Designing a small binder for a DUF7000 domain-containing protein

The target is a DUF7000 domain-containing protein, with this sequence: MNFDKNLLMTYKKLVQTMELEKSYQEFLRLFRFLRIELEKEIPDYRFQGNIVENGMDYSYFQFTNDTLKKKGLKIAVTFVHRNFQFEVWLSGFNRKFQCRYYELLKDTKQPFFLTEDPKRSDYILRIPLDQSMDISDGGRVLLEIKEASLRLLAYIEGVEATQSDFD

The starting binder has this sequence: HRLELSPGQEAALRAYARPLFDRMFGGKPYKTPYDSWPPEERSEEDEKYPSEPMSEEERFEFLVEVARAALGAQQ

All structures and effects on binding described here are computed predictions, not laboratory measurements.

Is E41Q+E45Q predicted to make the binder less effective than the baseline, the best design so far? Yes, much less effective. In the baseline, E41 touches the target's F93 and N94, and E45 rests against its R95 and K96. The variant has no reliable placement. Losing negative charge beside two basic residues may be the cause, though neither substitution is tested alone.

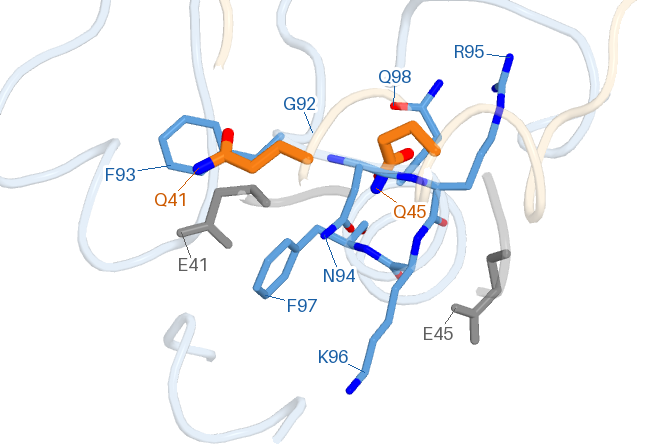
E41Q+E45Q laid onto the earlier pose near target F93, N94, R95 and K96, with old side chains gray, new ones orange and target residues blue. Only one of the repeated predictions is pictured each time, with dashes for its possible hydrogen bonds; a bond that most other predictions lack is treated as absent in the text.

Does Y34F+E41Y give better predicted affinity than the baseline? No, about equal affinity. F34 gives up the tyrosine's hydrogen bond to target Q98 but still lies against F93, N94, R95 and D122. Y41 keeps the backbone hydrogen bond to target N94 and also reaches F166. Neither the hydroxyl at 34 nor the charge at 41 seems essential, and the baseline stays.

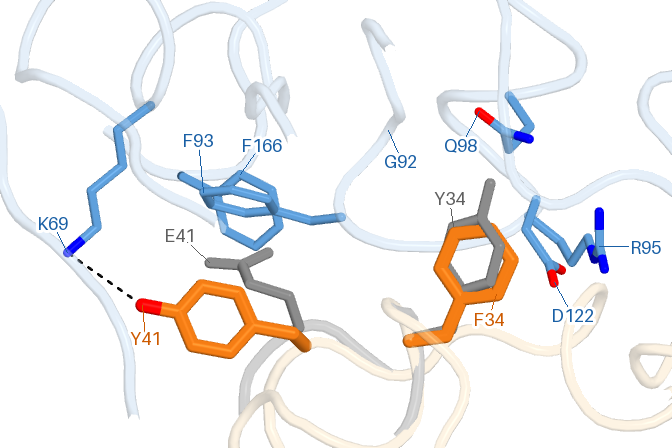
Y34F+E41Y with target F93, R95, Q98, D122 and F166.

In which direction does R23K+K31Q push predicted binding? Sharply downward. In the binder's first helix, K23 retains the salt bridge to target E21, while Q31 in the long loop retains the backbone hydrogen bonds to target N54 and Y60. Binder L20 loses touch with E21, but the contacts hardly explain so large a fall.

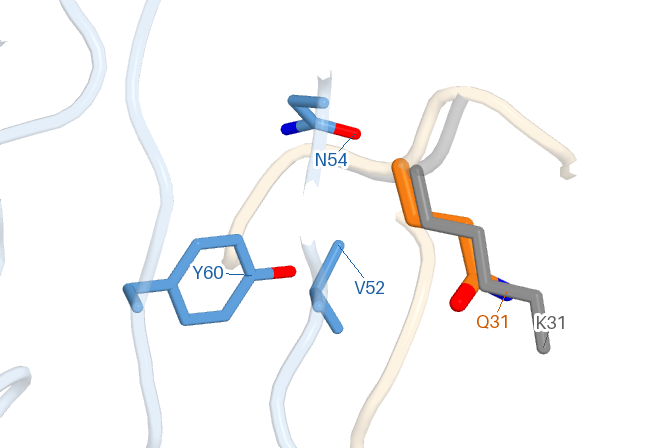
K31Q with target V52, N54 and Y60.

Is the S36T+M54R+Q74T variant expected to bind more tightly or more loosely than the baseline? Far more loosely. Binder S36 hydrogen-bonds to target Q48, Y60 and Q62, whereas T36 keeps only Q62. R54 trades packing and a backbone bond with target D57 for a salt bridge, and T74 leaves target Q16. The new charge pair apparently cannot offset these scattered losses.

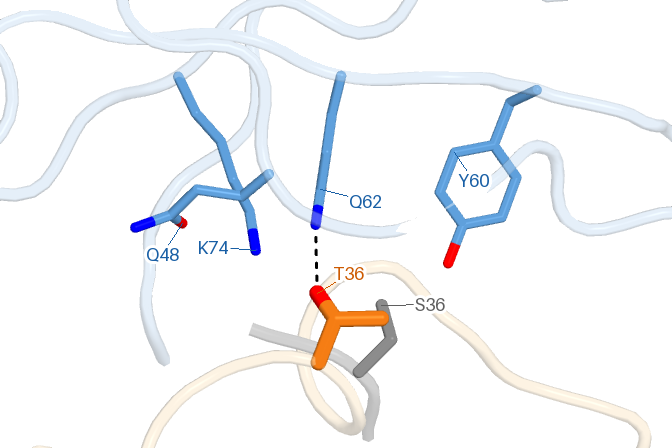
S36T with target Q48, Y60, Q62 and K74.

Is F21W+Y34H+P53R worth making? Probably, yes: a gain in binding is predicted, and this becomes the baseline. H34, smaller than tyrosine and able to donate or accept hydrogen bonds, bonds to target R95 as well as Q98. W21 newly grazes target G55 and M56, and R53, like the proline, only brushes D57. The histidine changes the contacts most, but the gain belongs to the trio.

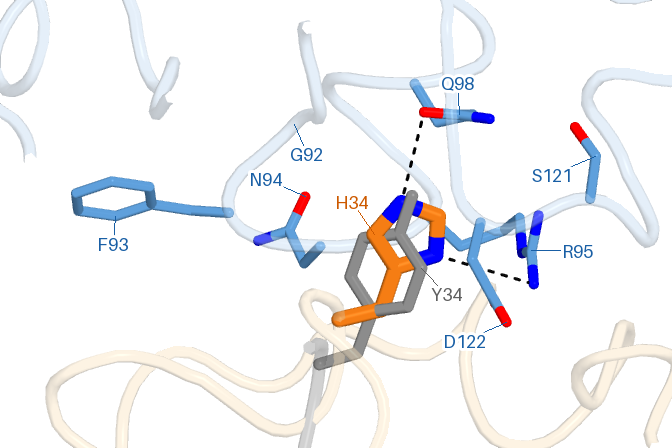
Y34H with target F93, N94, R95, Q98 and D122.

Is the Y30F+E45D+E52D variant predicted to be the better binder? No, it is predicted to be much worse, with no dependable pose. F30 lacks the hydroxyl that bonds to target D57. The aspartates keep their charge but are shorter, perhaps too short to lie along target R95 and K96 from position 45, or R120 from position 52.

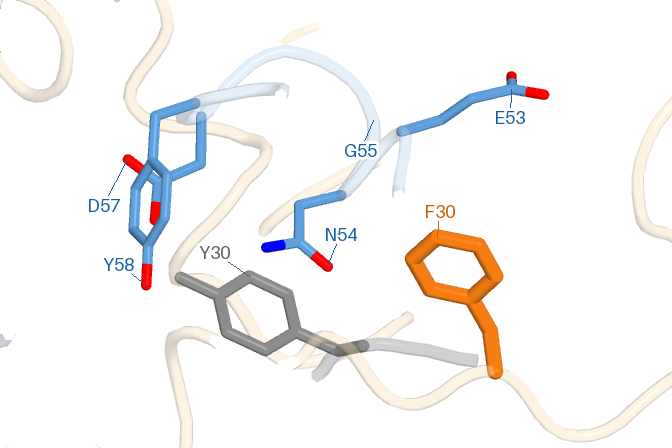
Y30F laid onto the earlier pose near target N54 and D57.

Does D46M+F62A+L71K weaken the binder's predicted hold? Yes, greatly, and its position becomes uncertain. The step removes the aspartate that hydrogen-bonds to the target's R95 backbone, strips away the ring covering target M56, H81 and R82, and puts a charge where leucine met target L14. Any of these could be costly.

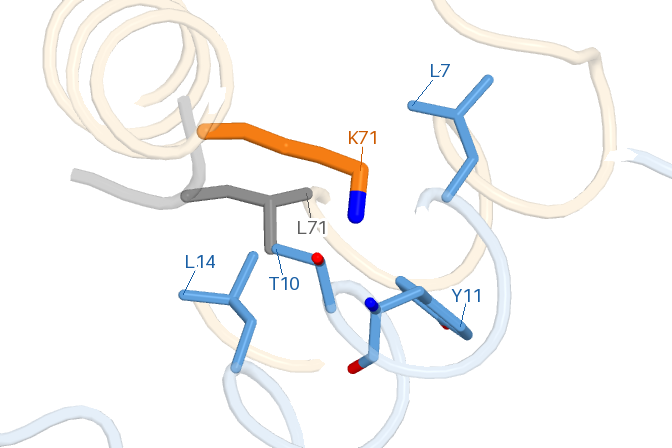
L71K laid onto the earlier pose near target T10 and L14.

Does Y30S+K31Y improve on the baseline's predicted affinity? No, it is far poorer, and no trustworthy complex emerges. Serine is probably too small to replace Y30 against target N54 and D57. Binder K31 holds target N54 and Y60 through its backbone, so a bulky ring there might disturb the loop's fit.

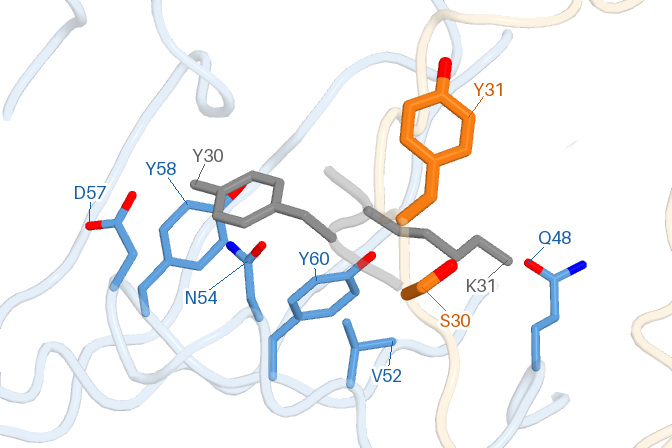
Y30S+K31Y with target N54, D57 and Y60.

Which way does F25Q+D46E move modelled binding? Steeply downward, leaving the pose unresolved. Binder F25 sits against target Y24, G55 and M56, a largely nonpolar patch that should suit glutamine poorly. E46 preserves the charge, but its extra length may spoil the hydrogen bond to the target's R95 backbone.

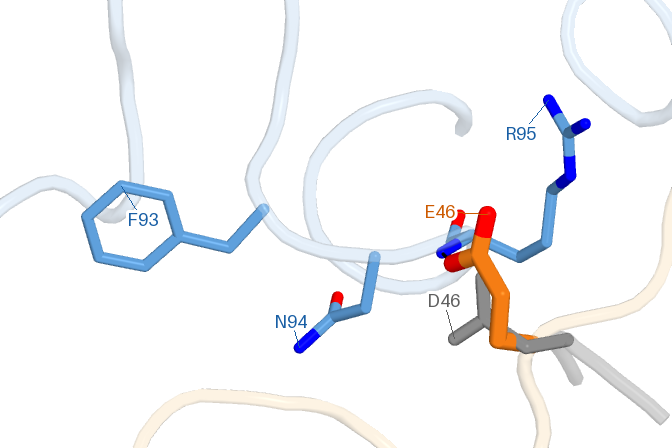
D46E with target F93, N94 and R95.

Should the Q9N+P33L variant bind more tightly or more loosely? More tightly, according to the prediction, so both substitutions are carried forward. Binder P33 lay against target Y58, Y60 and D122. L33 reaches A76 and W89 on the target's strands, and adds backbone hydrogen bonds to Y58 and D122 alongside the one to K74. Leucine offers a larger hydrophobic group and the backbone NH that proline lacks. It is the likelier contributor, since position 9 goes from a faint contact to no steady one.

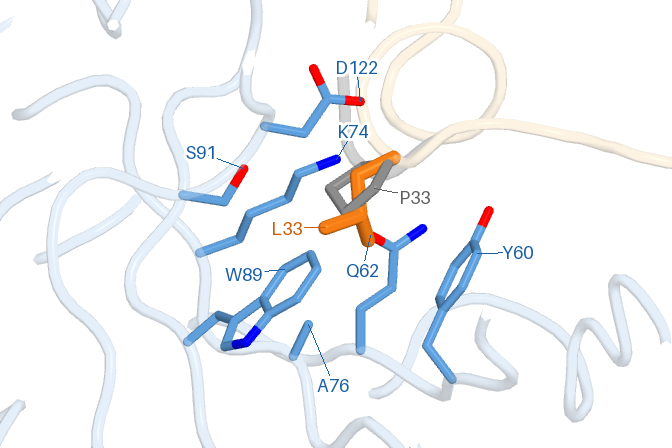
P33L with target Y60, K74, A76, W89 and D122.

Is E4V+K31Q+H34F worth adopting? Not for binding, as little change is expected, and the baseline stays. V4 drops a salt bridge to target K5, and Q31 keeps both backbone bonds. F34 loses the histidine's hydrogen bonds to target G92 and D122 but packs against F93, N94, R95 and Q98. Ring packing may be enough here. The tolerance of K31Q also hints that R23K caused the earlier fall, although the background differs.

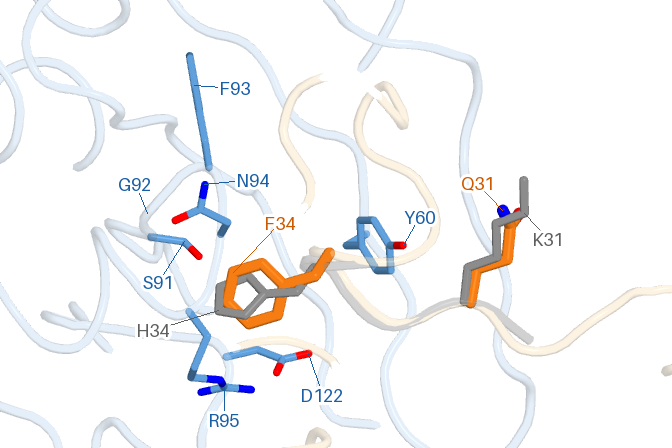
K31Q and H34F with target Y60, G92, F93, R95 and D122.

Does Y16E+F62M make a better predicted binder? No, a comparable one, so the baseline is unchanged. E16 loses a hydrogen bond to target T10 but remains against K13. In the binder's third helix, M62 covers the same target M56, H81 and R82 as phenylalanine, suggesting that a long, flexible nonpolar chain can stand in for the ring.

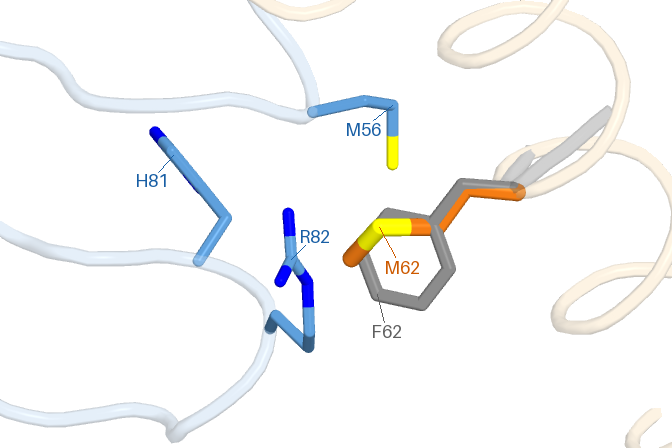
F62M with target M56, H81 and R82.

Is D35E+W37T expected to leave the binder less effective? No, more effective, and it becomes the baseline. Binder W37 spread across target F47, Q48, Q62, F63, T64 and F93. T37 touches only F93 and hydrogen-bonds to its backbone, while position 35 has no steady contact before or after. Nearby, binder T32 gains a hydrogen bond to target D122 and L33 packs against K74. Shedding bulk may let the loop settle better, though the two substitutions are not separated.

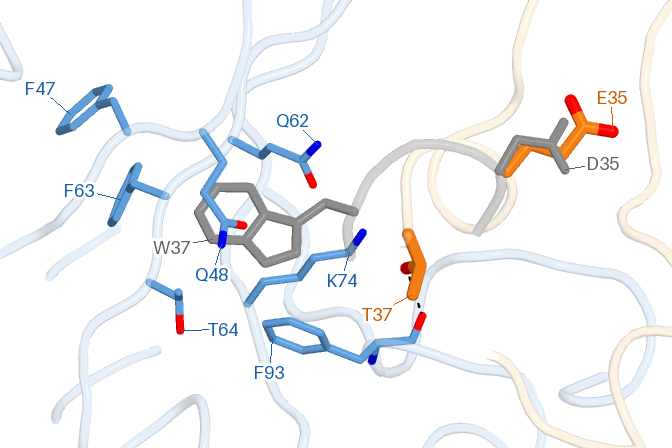
D35E+W37T with target Q48, Q62, T64 and F93.

Does F25Y+S43Q+R53F raise computed affinity above the baseline's? No, it is much poorer, with no convincing placement. Y25 brings a hydroxyl to the patch around target Y24 and M56. Q43 may be too long to copy the serine's hydrogen bond to the target's K96 backbone. F53 replaces an arginine that only skimmed target D57.

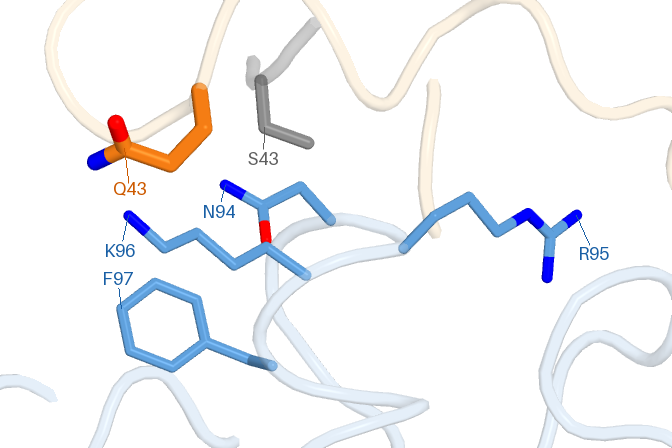
S43Q with target N94, R95 and K96.

Where does S51Y+F62V send predicted binding? Far downward, and the binder adopts a different pose. Binder S51 had hydrogen-bonded to target R95 and D122, and F62 had covered M56, H81 and R82. Now Y51 meets target E147 and R151, and V62 merely grazes R151. Tyrosine may be too large for the original site, and valine too short.

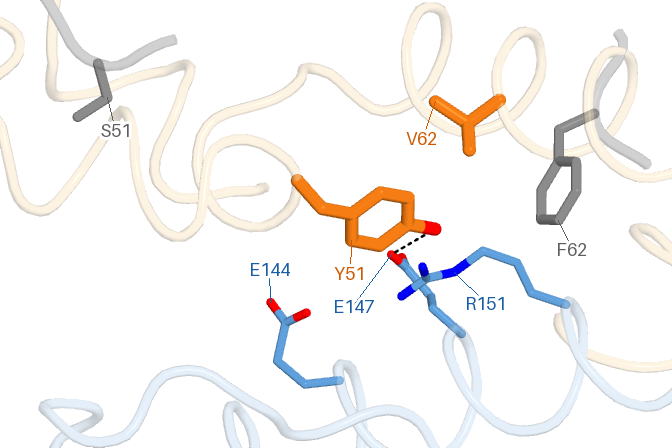
S51Y+F62V, with the old binder laid onto the new pose, near target E144, E147 and R151.

Is predicted binding tighter or looser with E45Q+L71S? Much looser, with no settled pose. Binder E45 again loses its charge beside target R95 and K96, and S71 has less surface than the leucine that now touches target Q16. E45Q appears in two large losses, which makes it a suspect without isolating it.

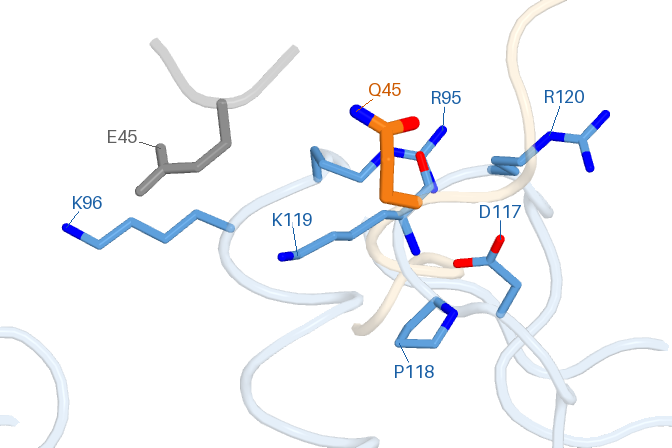
E45Q laid onto the earlier pose near target R95 and K96.

Would R23D+E52D be worthwhile? Probably not: binding is predicted to fall a long way, and the pose shifts. D23 replaces the salt bridge to target E21 with two negative charges close together, which should repel. D52 loses the glutamate's salt bridge and backbone bond to target R120, despite carrying the same charge.

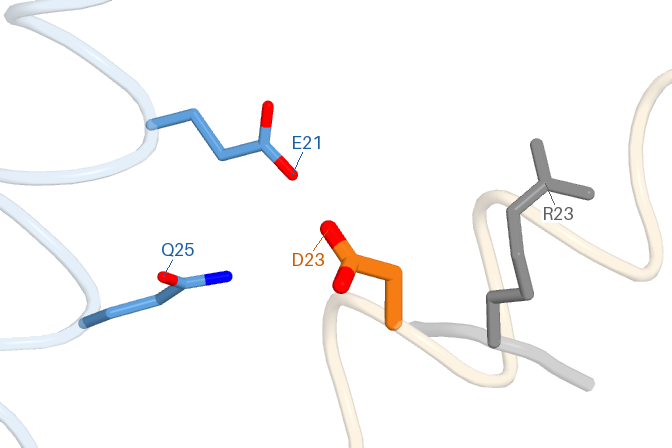
R23D, with the old binder laid onto the new pose, near target E21 and Q25.

Does Y30E+E52L+F62L come out as the better binder in prediction? No, far worse, and it cannot be placed with confidence. E30 puts an acid where tyrosine bonded to the acidic target D57, L52 cannot form a salt bridge with target R120, and L62 offers target M56, H81 and R82 a shorter side chain. Their separate costs are unknown.

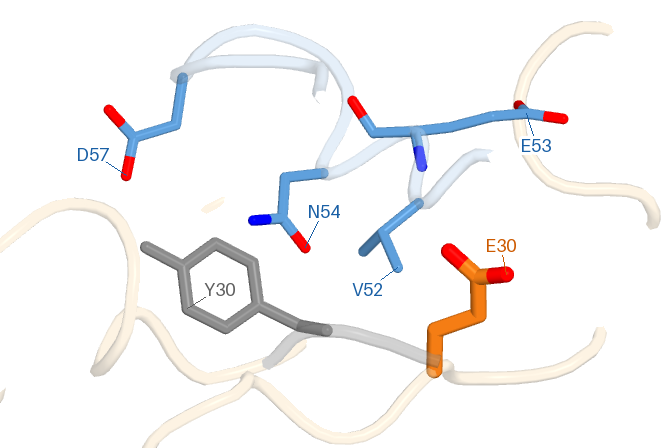
Y30E laid onto the earlier pose near target E53, N54 and D57.

The best design overall carries Q9N+F21W+P33L+Y34H+D35E+W37T+P53R. It has a confidently modelled interface and is predicted to bind far better than the start.

Its sequence is: HRLELSPGNEAALRAYARPLWDRMFGGKPYKTLHESTPPEERSEEDEKYPSERMSEEERFEFLVEVARAALGAQQ

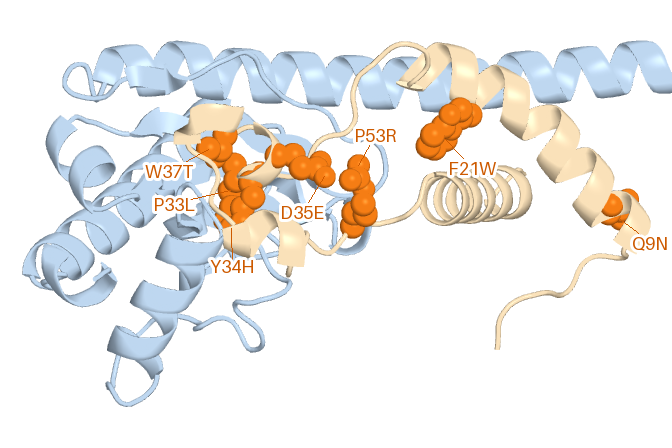
The final complex, with the target pale blue, the binder pale orange and side chains that differ from the start as orange spheres.

The predictions favor a binder whose long loop fits closely against the target's strands and neighboring loops. That means leucine at 33 against target Y60, A76 and W89, a ring at 34 beside R95 and Q98, and small hydroxyl side chains at 36, 37 and 51. They also favor keeping binder Y30 at target D57, E45 and D46 beside R95, and E52 at R120. From the helices, they favor R23 opposite target E21, F25 against Y24 and M56, and phenylalanine or methionine at 62 over M56, H81 and R82. Binder positions 4, 16 and 41 appear more forgiving.

The predictions disfavor acids facing target E21 or D57, polar groups at binder position 25, shorter side chains at 62, and changes to the length or charge of the acids at 45, 46 and 52. Every step combines substitutions, so these preferences for single positions remain inferences.